The target is a plasmid stabilization system protein from the Microgenomates group: MIKKFYYSSQFEKNFSKLEKNLRTEAIEELNSFAENPEQTHYRIHPLRKKFSGWFSMTISPDLLIIFKFTKADHSAVLVHNIGTHEIYLN

The starting design is a 63-residue minibinder: MKIVEVEVGGVTRSFPARELDRVEEDEDFIYVKDKDGNTILLLERKDNPDAVERYAAEIAAEQ

The predicted pose of the binder on its target:
């Protein structure tokens, strides 16, 4: 299980622009991921190239989170960004 | 080192109390911030009616 999330300022900036239902869905999915990462693995994909070492988590068809593990035992996560697939361009 | 623990979605989250800097909020969410300006707890207000008071008290205790 994930014991610590660390949300970047970039995540907060984009999160605050989302409609309430999408913000709630994002937080609830992160909480579900923390409780049981294996039950949510189908939404999670390793990223390549400039995001090598990072992962995406799909919240809805047009909404995803970019994150990485900050501990070798995967107990802590840095949540870097949220948004459409355009967040890969930044 | 004092550790703050909180139950979120059935998981105990934890962090050193000395990392706390401030609490921010909007209509629906509470953002507990560290000293670098990053959020370390992001909570729904409806499920956490006492969180602002709690974390303000934790911050004051570390002063």
């Amino acid at each position: 299980m994930i014991k610590k999330f660390y949300y970047s300022s970039q995540f907060e900036k984009n999160f605050s622009k989302l409609e309430k239902n999408l913000r709630t869905e994002a937080i609830e999915e992160l909480n579900s991921f923390a409780e049981n990462p294996e039950q949510t693995h189908y939404r999670i994909h390793p990223l390549r190239k400039k995001f090598s070492g990072w992962f995406s988590m799909t919240i809805s068809p047009d909404l995803l989170i970019i994150f990485k593990f900050t501990k070798a035992d995967h107990s802590a996560v840095l949540v870097h960004n949220i948004g459409t697939h355009e967040i890969y361009l930044n | 080192m004092k550790i703050v623990e909180v139950e979120v979605g059935g998981v105990t989250r934890s962090f050193p109390a000395r990392e706390l800097d401030r609490v921010e909020e909007d209509e629906d969410f509470i953002y507990v911030k560290d000293k670098d300006g990053n959020t370390i707890l992001l909570l729904e207000r409806k499920d956490n009616p006492d969180a602002v008071e709690r974390y303000a008290a934790e911050i004051a205790a570390e002063q």

The site combines the target's N-terminal strand, K4 to Y7, with the helices that follow it. Binder S14 and T39 form backbone hydrogen bonds with target K3 and Y7, while binder F29, Y31 and L42 cover a hydrophobic patch made of target Y7, F15 and I27. Around this patch, target K4, E12, K20 and R23 offer partners for salt bridges.

All structures and binding outcomes described here come from computation, and none has been measured. Mutations are always in the binder, and each variant is compared with the reference, the best design up to that point.

The first variant carries T12I, R13V and P16Q in strand 2, and F29E in strand 4. Binder R13 lies against target K3 and F5 and hydrogen bonds to N31, while binder F29 meets target F15, R23 and I27. T12 and P16 only brush the target. The set is predicted to destabilize the complex severely, and no reliable binding mode emerges. A carboxylate beside the hydrophobic patch and the loss of arginine's reach are both plausible causes.

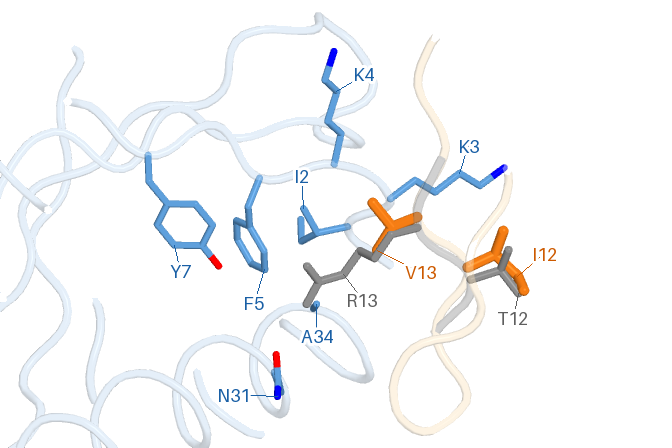
R13V and T12I are laid onto the reference pose near target K3, F5 and N31, with old side chains gray, new ones orange and target residues blue. Only one of the repeated predictions is pictured each time, with dashes for its possible hydrogen bonds; only those that persist from model to model count as bonds in the text.

G9H alters a loop glycine that grazes target E35, and Y31H replaces a strand 4 ring resting on target F15. The pair is predicted to be highly damaging, leaving the binder's placement uncertain. Histidine may be too polar to replace the tyrosine, or may fit the loop poorly.

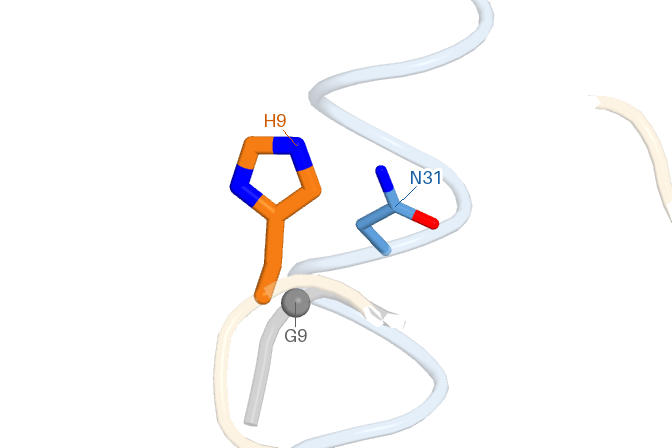
G9H is shown beside target N31.

N38V and L42F both fall in strand 5, where N38 skims target Y6 to S9 and E12, and L42 nestles among target Y7, F15 and I27. The variant is predicted to destabilize the complex greatly. Its contacts cannot be assigned, but a rigid ring may crowd a space that suits leucine, even though both are hydrophobic.

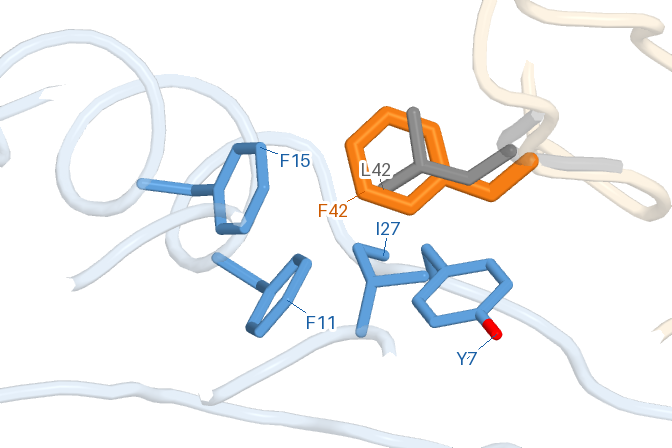
L42F is shown among target Y7, F11, F15 and I27.

The next variant combines V11M, D28Q, Y31M and I40E. Binder V11 touches target M1, A34 and E35, and binder D28 forms salt bridges with target K20 and R23. Y31 and I40 cover target F15 and Y6, respectively. These mutations are predicted to be very damaging, with no dependable pose. Neutralizing D28 and placing a charge against an aromatic ring could each contribute.

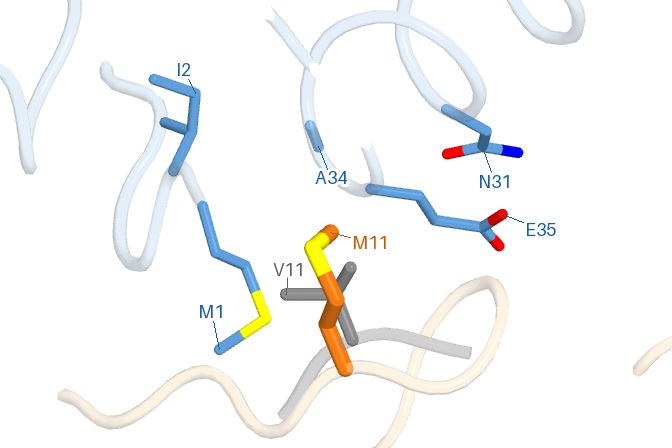
V11M appears with target M1, A34 and E35.

F15S and N38R change residues in glancing contact: the binder's own F15, in strand 2, with target K4, and N38 with the stretch around target Y7. The pair is predicted to destabilize the complex sharply, and the binder finds no clear position. Such light contacts do not explain the result, although binder F15 may help support the fold.

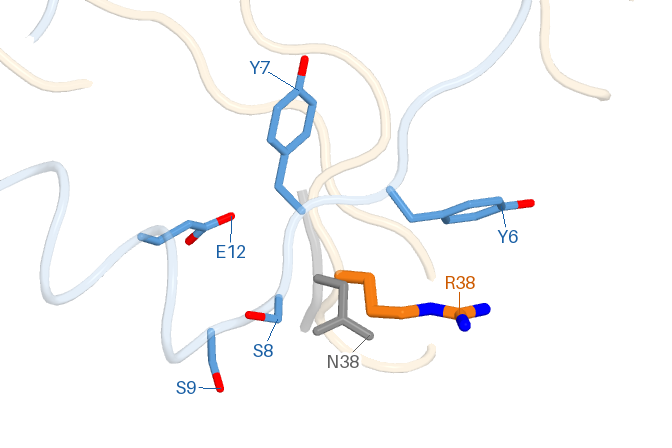
N38R is drawn alongside target Y6 to S9 and E12.

D26K, D34E, T39S and L42N come together. Binder D26 pairs with target R23, and D34 just reaches target Y6. T39 lies along target Y7 and hydrogen bonds to target E12, while L42 occupies the hydrophobic patch. The combination is predicted to be severely damaging and yields no trustworthy arrangement. Likely liabilities are a lysine facing arginine and a polar amide on a nonpolar surface.

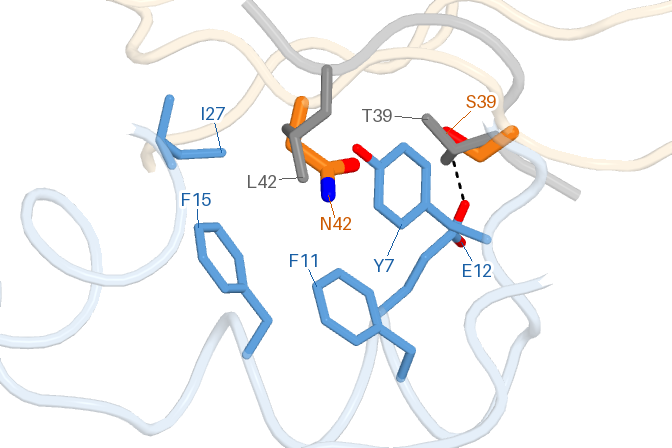
T39S and L42N are shown with target Y7, E12, F15 and I27.

Y31R and L42V alter neighbouring strands at residues that both touch target F15, with L42 also reaching target Y7 and I27. They are predicted to destabilize the complex strongly. The pose is unresolved, but a charged arginine and a shorter valine probably cover the patch less well.

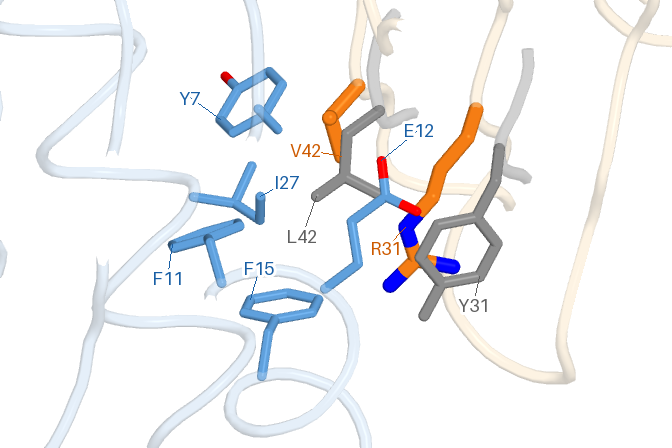
L42V and Y31R appear near target Y7, E12, F15 and I27.

R13Y and I40H replace side chains along the target's strand. Binder R13 contacts target K3, F5 and N31, and I40 leans on target Y6. This variant is predicted to be highly damaging, with no well-defined binding geometry. The rings may be unable to reproduce arginine's flexible reach or isoleucine's compact, nonpolar fit.

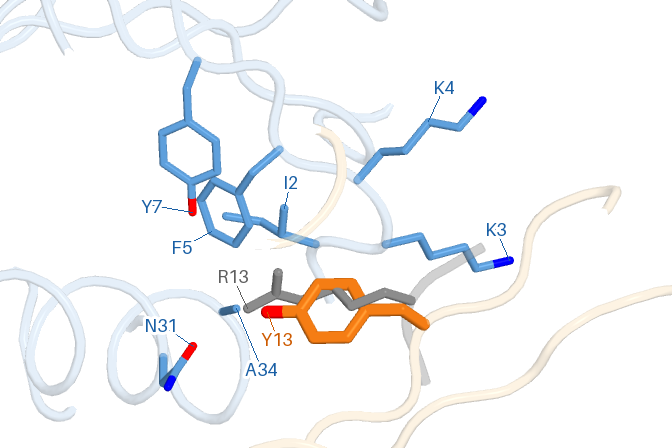
R13Y is shown near target K3, F5 and N31.

V4I in strand 1, R18K and L20A in a loop, and E58Y in the helix all affect residues with no lasting contact with the target. Together they are predicted to destabilize the complex. The new side chains also stay clear of the interface, yet binder V11 loses target A34 and L42 loses target F15. A shift in the binder's fold may be passed on to its binding face.

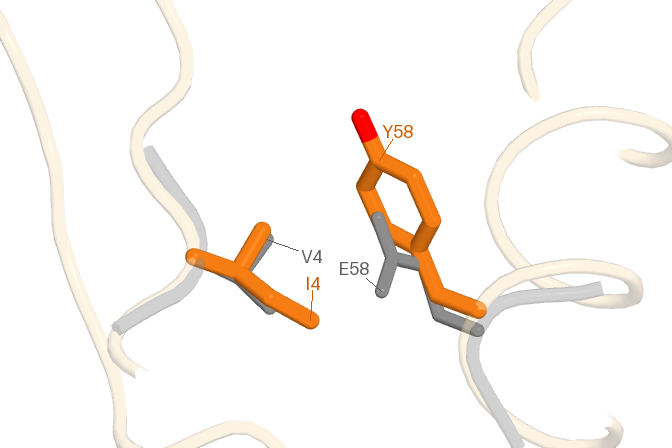
V4I and E58Y are shown, with no target residue close enough to draw.

Another variant joins V11L, E19R, D28N and D34S. Binder V11 sits against target M1, A34 and E35, and D34 brushes target Y6. In the loops, E19 pairs with target K4, and D28 with target K20 and R23. The set is predicted to destabilize the complex severely, and no credible pose results. Reversing one acid's charge and neutralizing another probably forfeits the attraction to these basic residues.

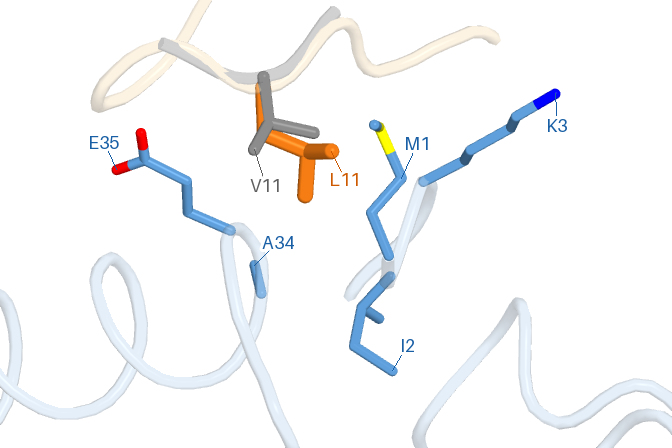
V11L is laid onto the reference pose beside target M1, A34 and E35.

K33N replaces the strand 4 lysine that pairs with target E12, and I40V trims a carbon from the side chain on target Y6. The pair is predicted to be very damaging, leaving the docking uncertain. The lost charge, the reduced packing or both may be responsible.

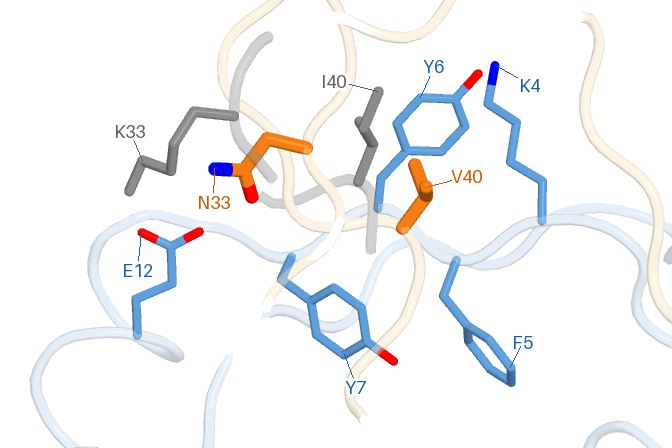
I40V and K33N are drawn with target Y6, Y7 and E12.

P16E changes the proline that grazes target K4, and F29H changes the ring lying against target F15, R23 and I27. The variant is predicted to stabilize the complex and becomes the reference. Binder E16 makes no persistent contact, and H29 keeps target F15 and R23 but not I27.

The surroundings also rearrange. Binder Y31 moves from target F15 to E12, L42 gains target F11, and D26 loses its salt bridge. Binder E44 now touches target I27 and no longer sits close to target E28. Relief of that repulsion may help, but neither mutation can be credited alone.

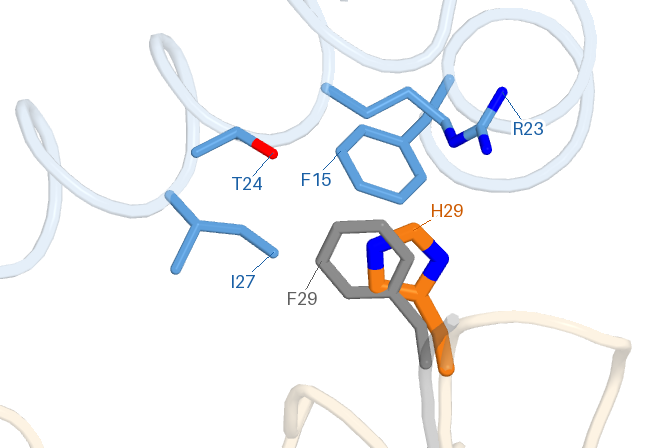
F29H is shown with target F15, R23, T24 and I27.

G9A adds a methyl group to the loop that skims target N31 and E35, while E44F replaces the strand 5 acid touching target I27. The pair is predicted to be advantageous, and both mutations are carried forward. Binder A9 rests on target N31, F44 spreads across target T24, I27 and E28, and H29 reaches target I27. A neutral ring plausibly suits this helix face because it extends the hydrophobic contact without opposing the target's glutamate, though the alanine may share the credit.

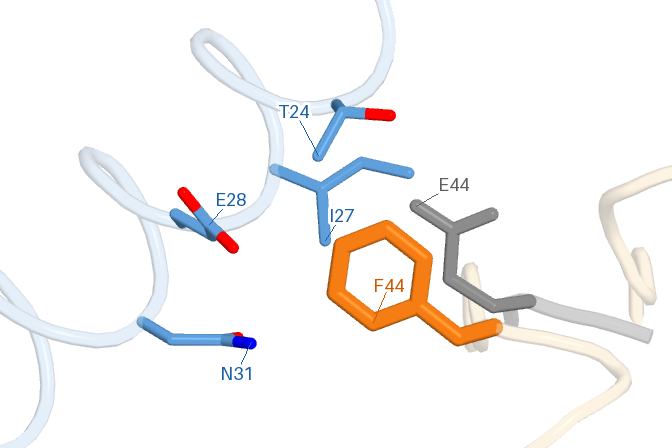
E44F appears beside target T24, I27, E28 and N31.

E24A, H29F, D34S and N48H follow. Binder H29 contacts target F15, R23 and I27, and D34 lightly touches target Y6. E24 in strand 3 and N48 in a loop have no consistent partner. The set is predicted to stabilize the complex and becomes the new reference. Restored F29 has the same partners as histidine, and the other new residues make no lasting contact. Binder N38 settles against target Y6 and Y7, while L42 loses target F11.

Phenylalanine may bury the patch better in this setting, and E24A removes an acid that lay near target E12 in the starting design. However, both directions of the exchange at position 29 accompany predicted gains, so neither ring is established as superior.

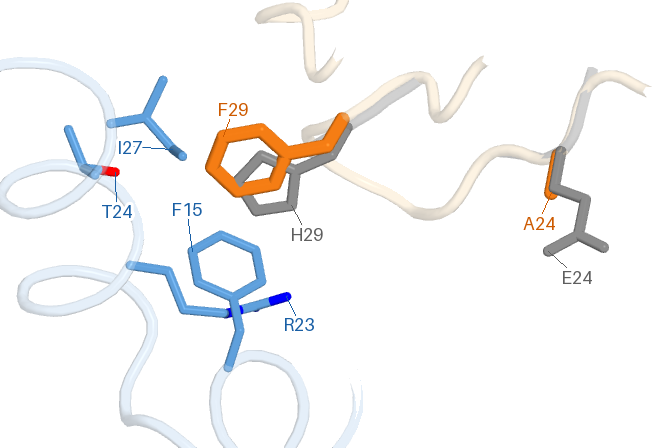
H29F and E24A are shown, with target F15, R23, T24 and I27 drawn.

F15M alters the binder residue that just reaches target K4, and F29D replaces the ring against target F15, R23 and I27. The pair is predicted to be severely damaging, with no reliable pose. As with F29E, the cost of stripping water from a carboxylate may outweigh any attraction to target R23, although neither acid is tested alone.

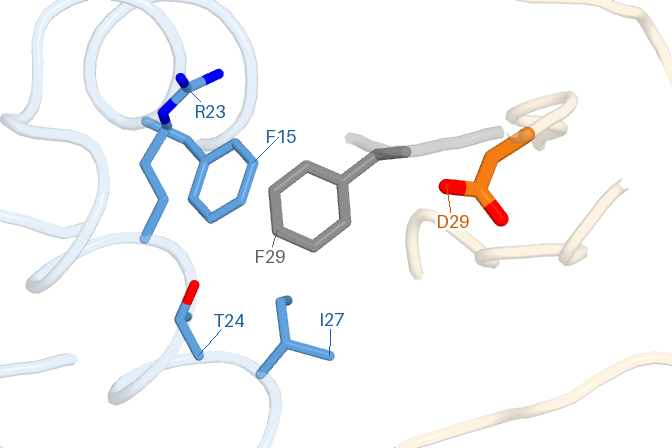
F29D is laid onto the reference pose near target F15, R23 and I27.

V11I enlarges the valine touching target M1 and E35, and I40M replaces the isoleucine on target Y6. The variant is predicted to destabilize the complex. Both positions keep their partners, and binder E19 gains a hydrogen bond to target Y6. However, S14 loses its backbone bond to target K3, and N38 slips off target Y7. The altered shapes may disturb the alignment of the two backbones.

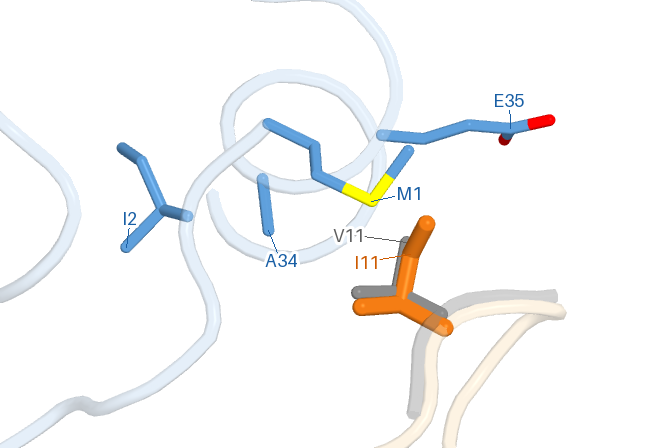
V11I is drawn with target M1, I2, A34 and E35.

F29S, D36G, T39V and L42K are made together. Binder F29 and L42 share the hydrophobic patch, T39 hydrogen bonds to target Y7 and E12, and loop residue D36 grazes target Y6. The set is predicted to be highly damaging, and the binder cannot be placed with confidence. Serine and lysine probably cover the patch poorly, and valine has no hydroxyl to offer target E12.

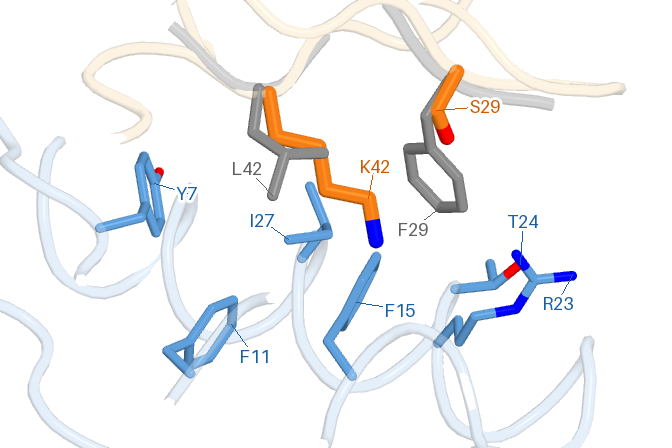
F29S and L42K are laid onto the reference pose among target Y7, F15, R23 and I27.

A9K lengthens the loop residue on target N31, and F29I substitutes an aliphatic chain for the ring on target F15, R23 and I27. The pair is predicted to be tolerated, with essentially no change, so the reference stands. Both positions retain their partners. Binder L42 trades target F15 for F11, Y31 loses target E12, and D28 loses its salt bridge to target R23. Position 29 thus appears to need uncharged bulk more than aromaticity.

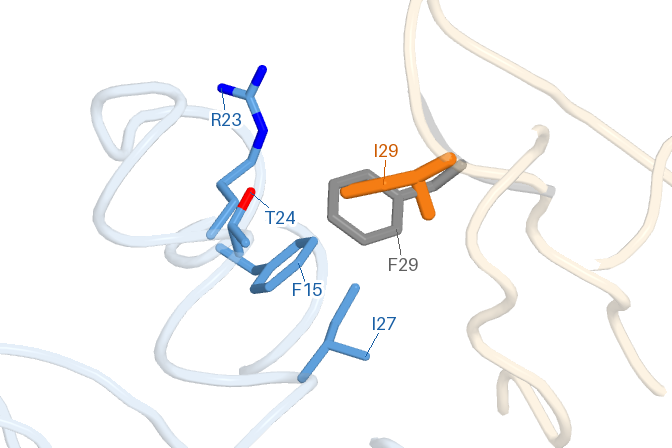
F29I is shown beside target F15, R23, T24 and I27.

The best design overall carries G9A, P16E, E24A, D34S, E44F and N48H. Its interface is modelled with confidence, and its complex is predicted to be far more stable than the starting one.

Its sequence is: MKIVEVEVAGVTRSFEARELDRVAEDEDFIYVKSKDGNTILLLFRKDHPDAVERYAAEIAAEQ

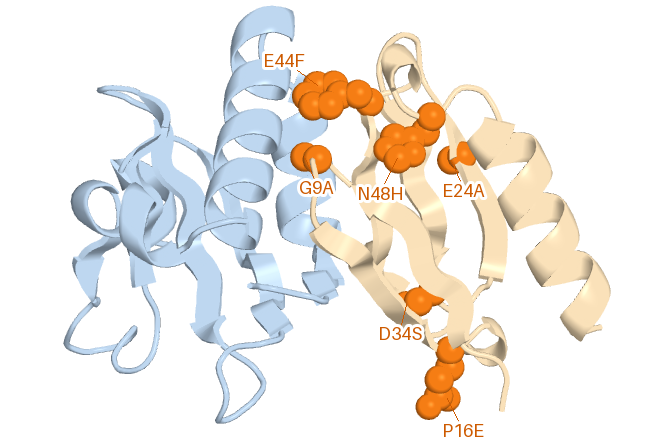
The whole final complex shows the target in pale blue and the binder in pale orange, with side chains that differ from the start as orange spheres.

The predictions favor a binder that covers target Y7, F15 and I27 with well-fitted, uncharged side chains: leucine at 42, tyrosine at 31, and phenylalanine at 29, where histidine and isoleucine are also accommodated. They favor extending this surface along the target's helix with phenylalanine at 44, accompanied by alanine at 9. Along the target's strand, they favor keeping the backbone bonds of binder S14 and T39, flanked by V11, R13, N38 and I40. At the rim, the preferred charges are complementary, with binder E19 facing target K4, D28 facing target K20 and R23, and K33 facing target E12.

The predictions disfavor acidic or small polar residues at 29, departures from leucine at 42, and loss of those rim charges, and they urge caution with even conservative changes at 11 and 40. Because every variant carries several mutations, these preferences for individual positions remain inferences.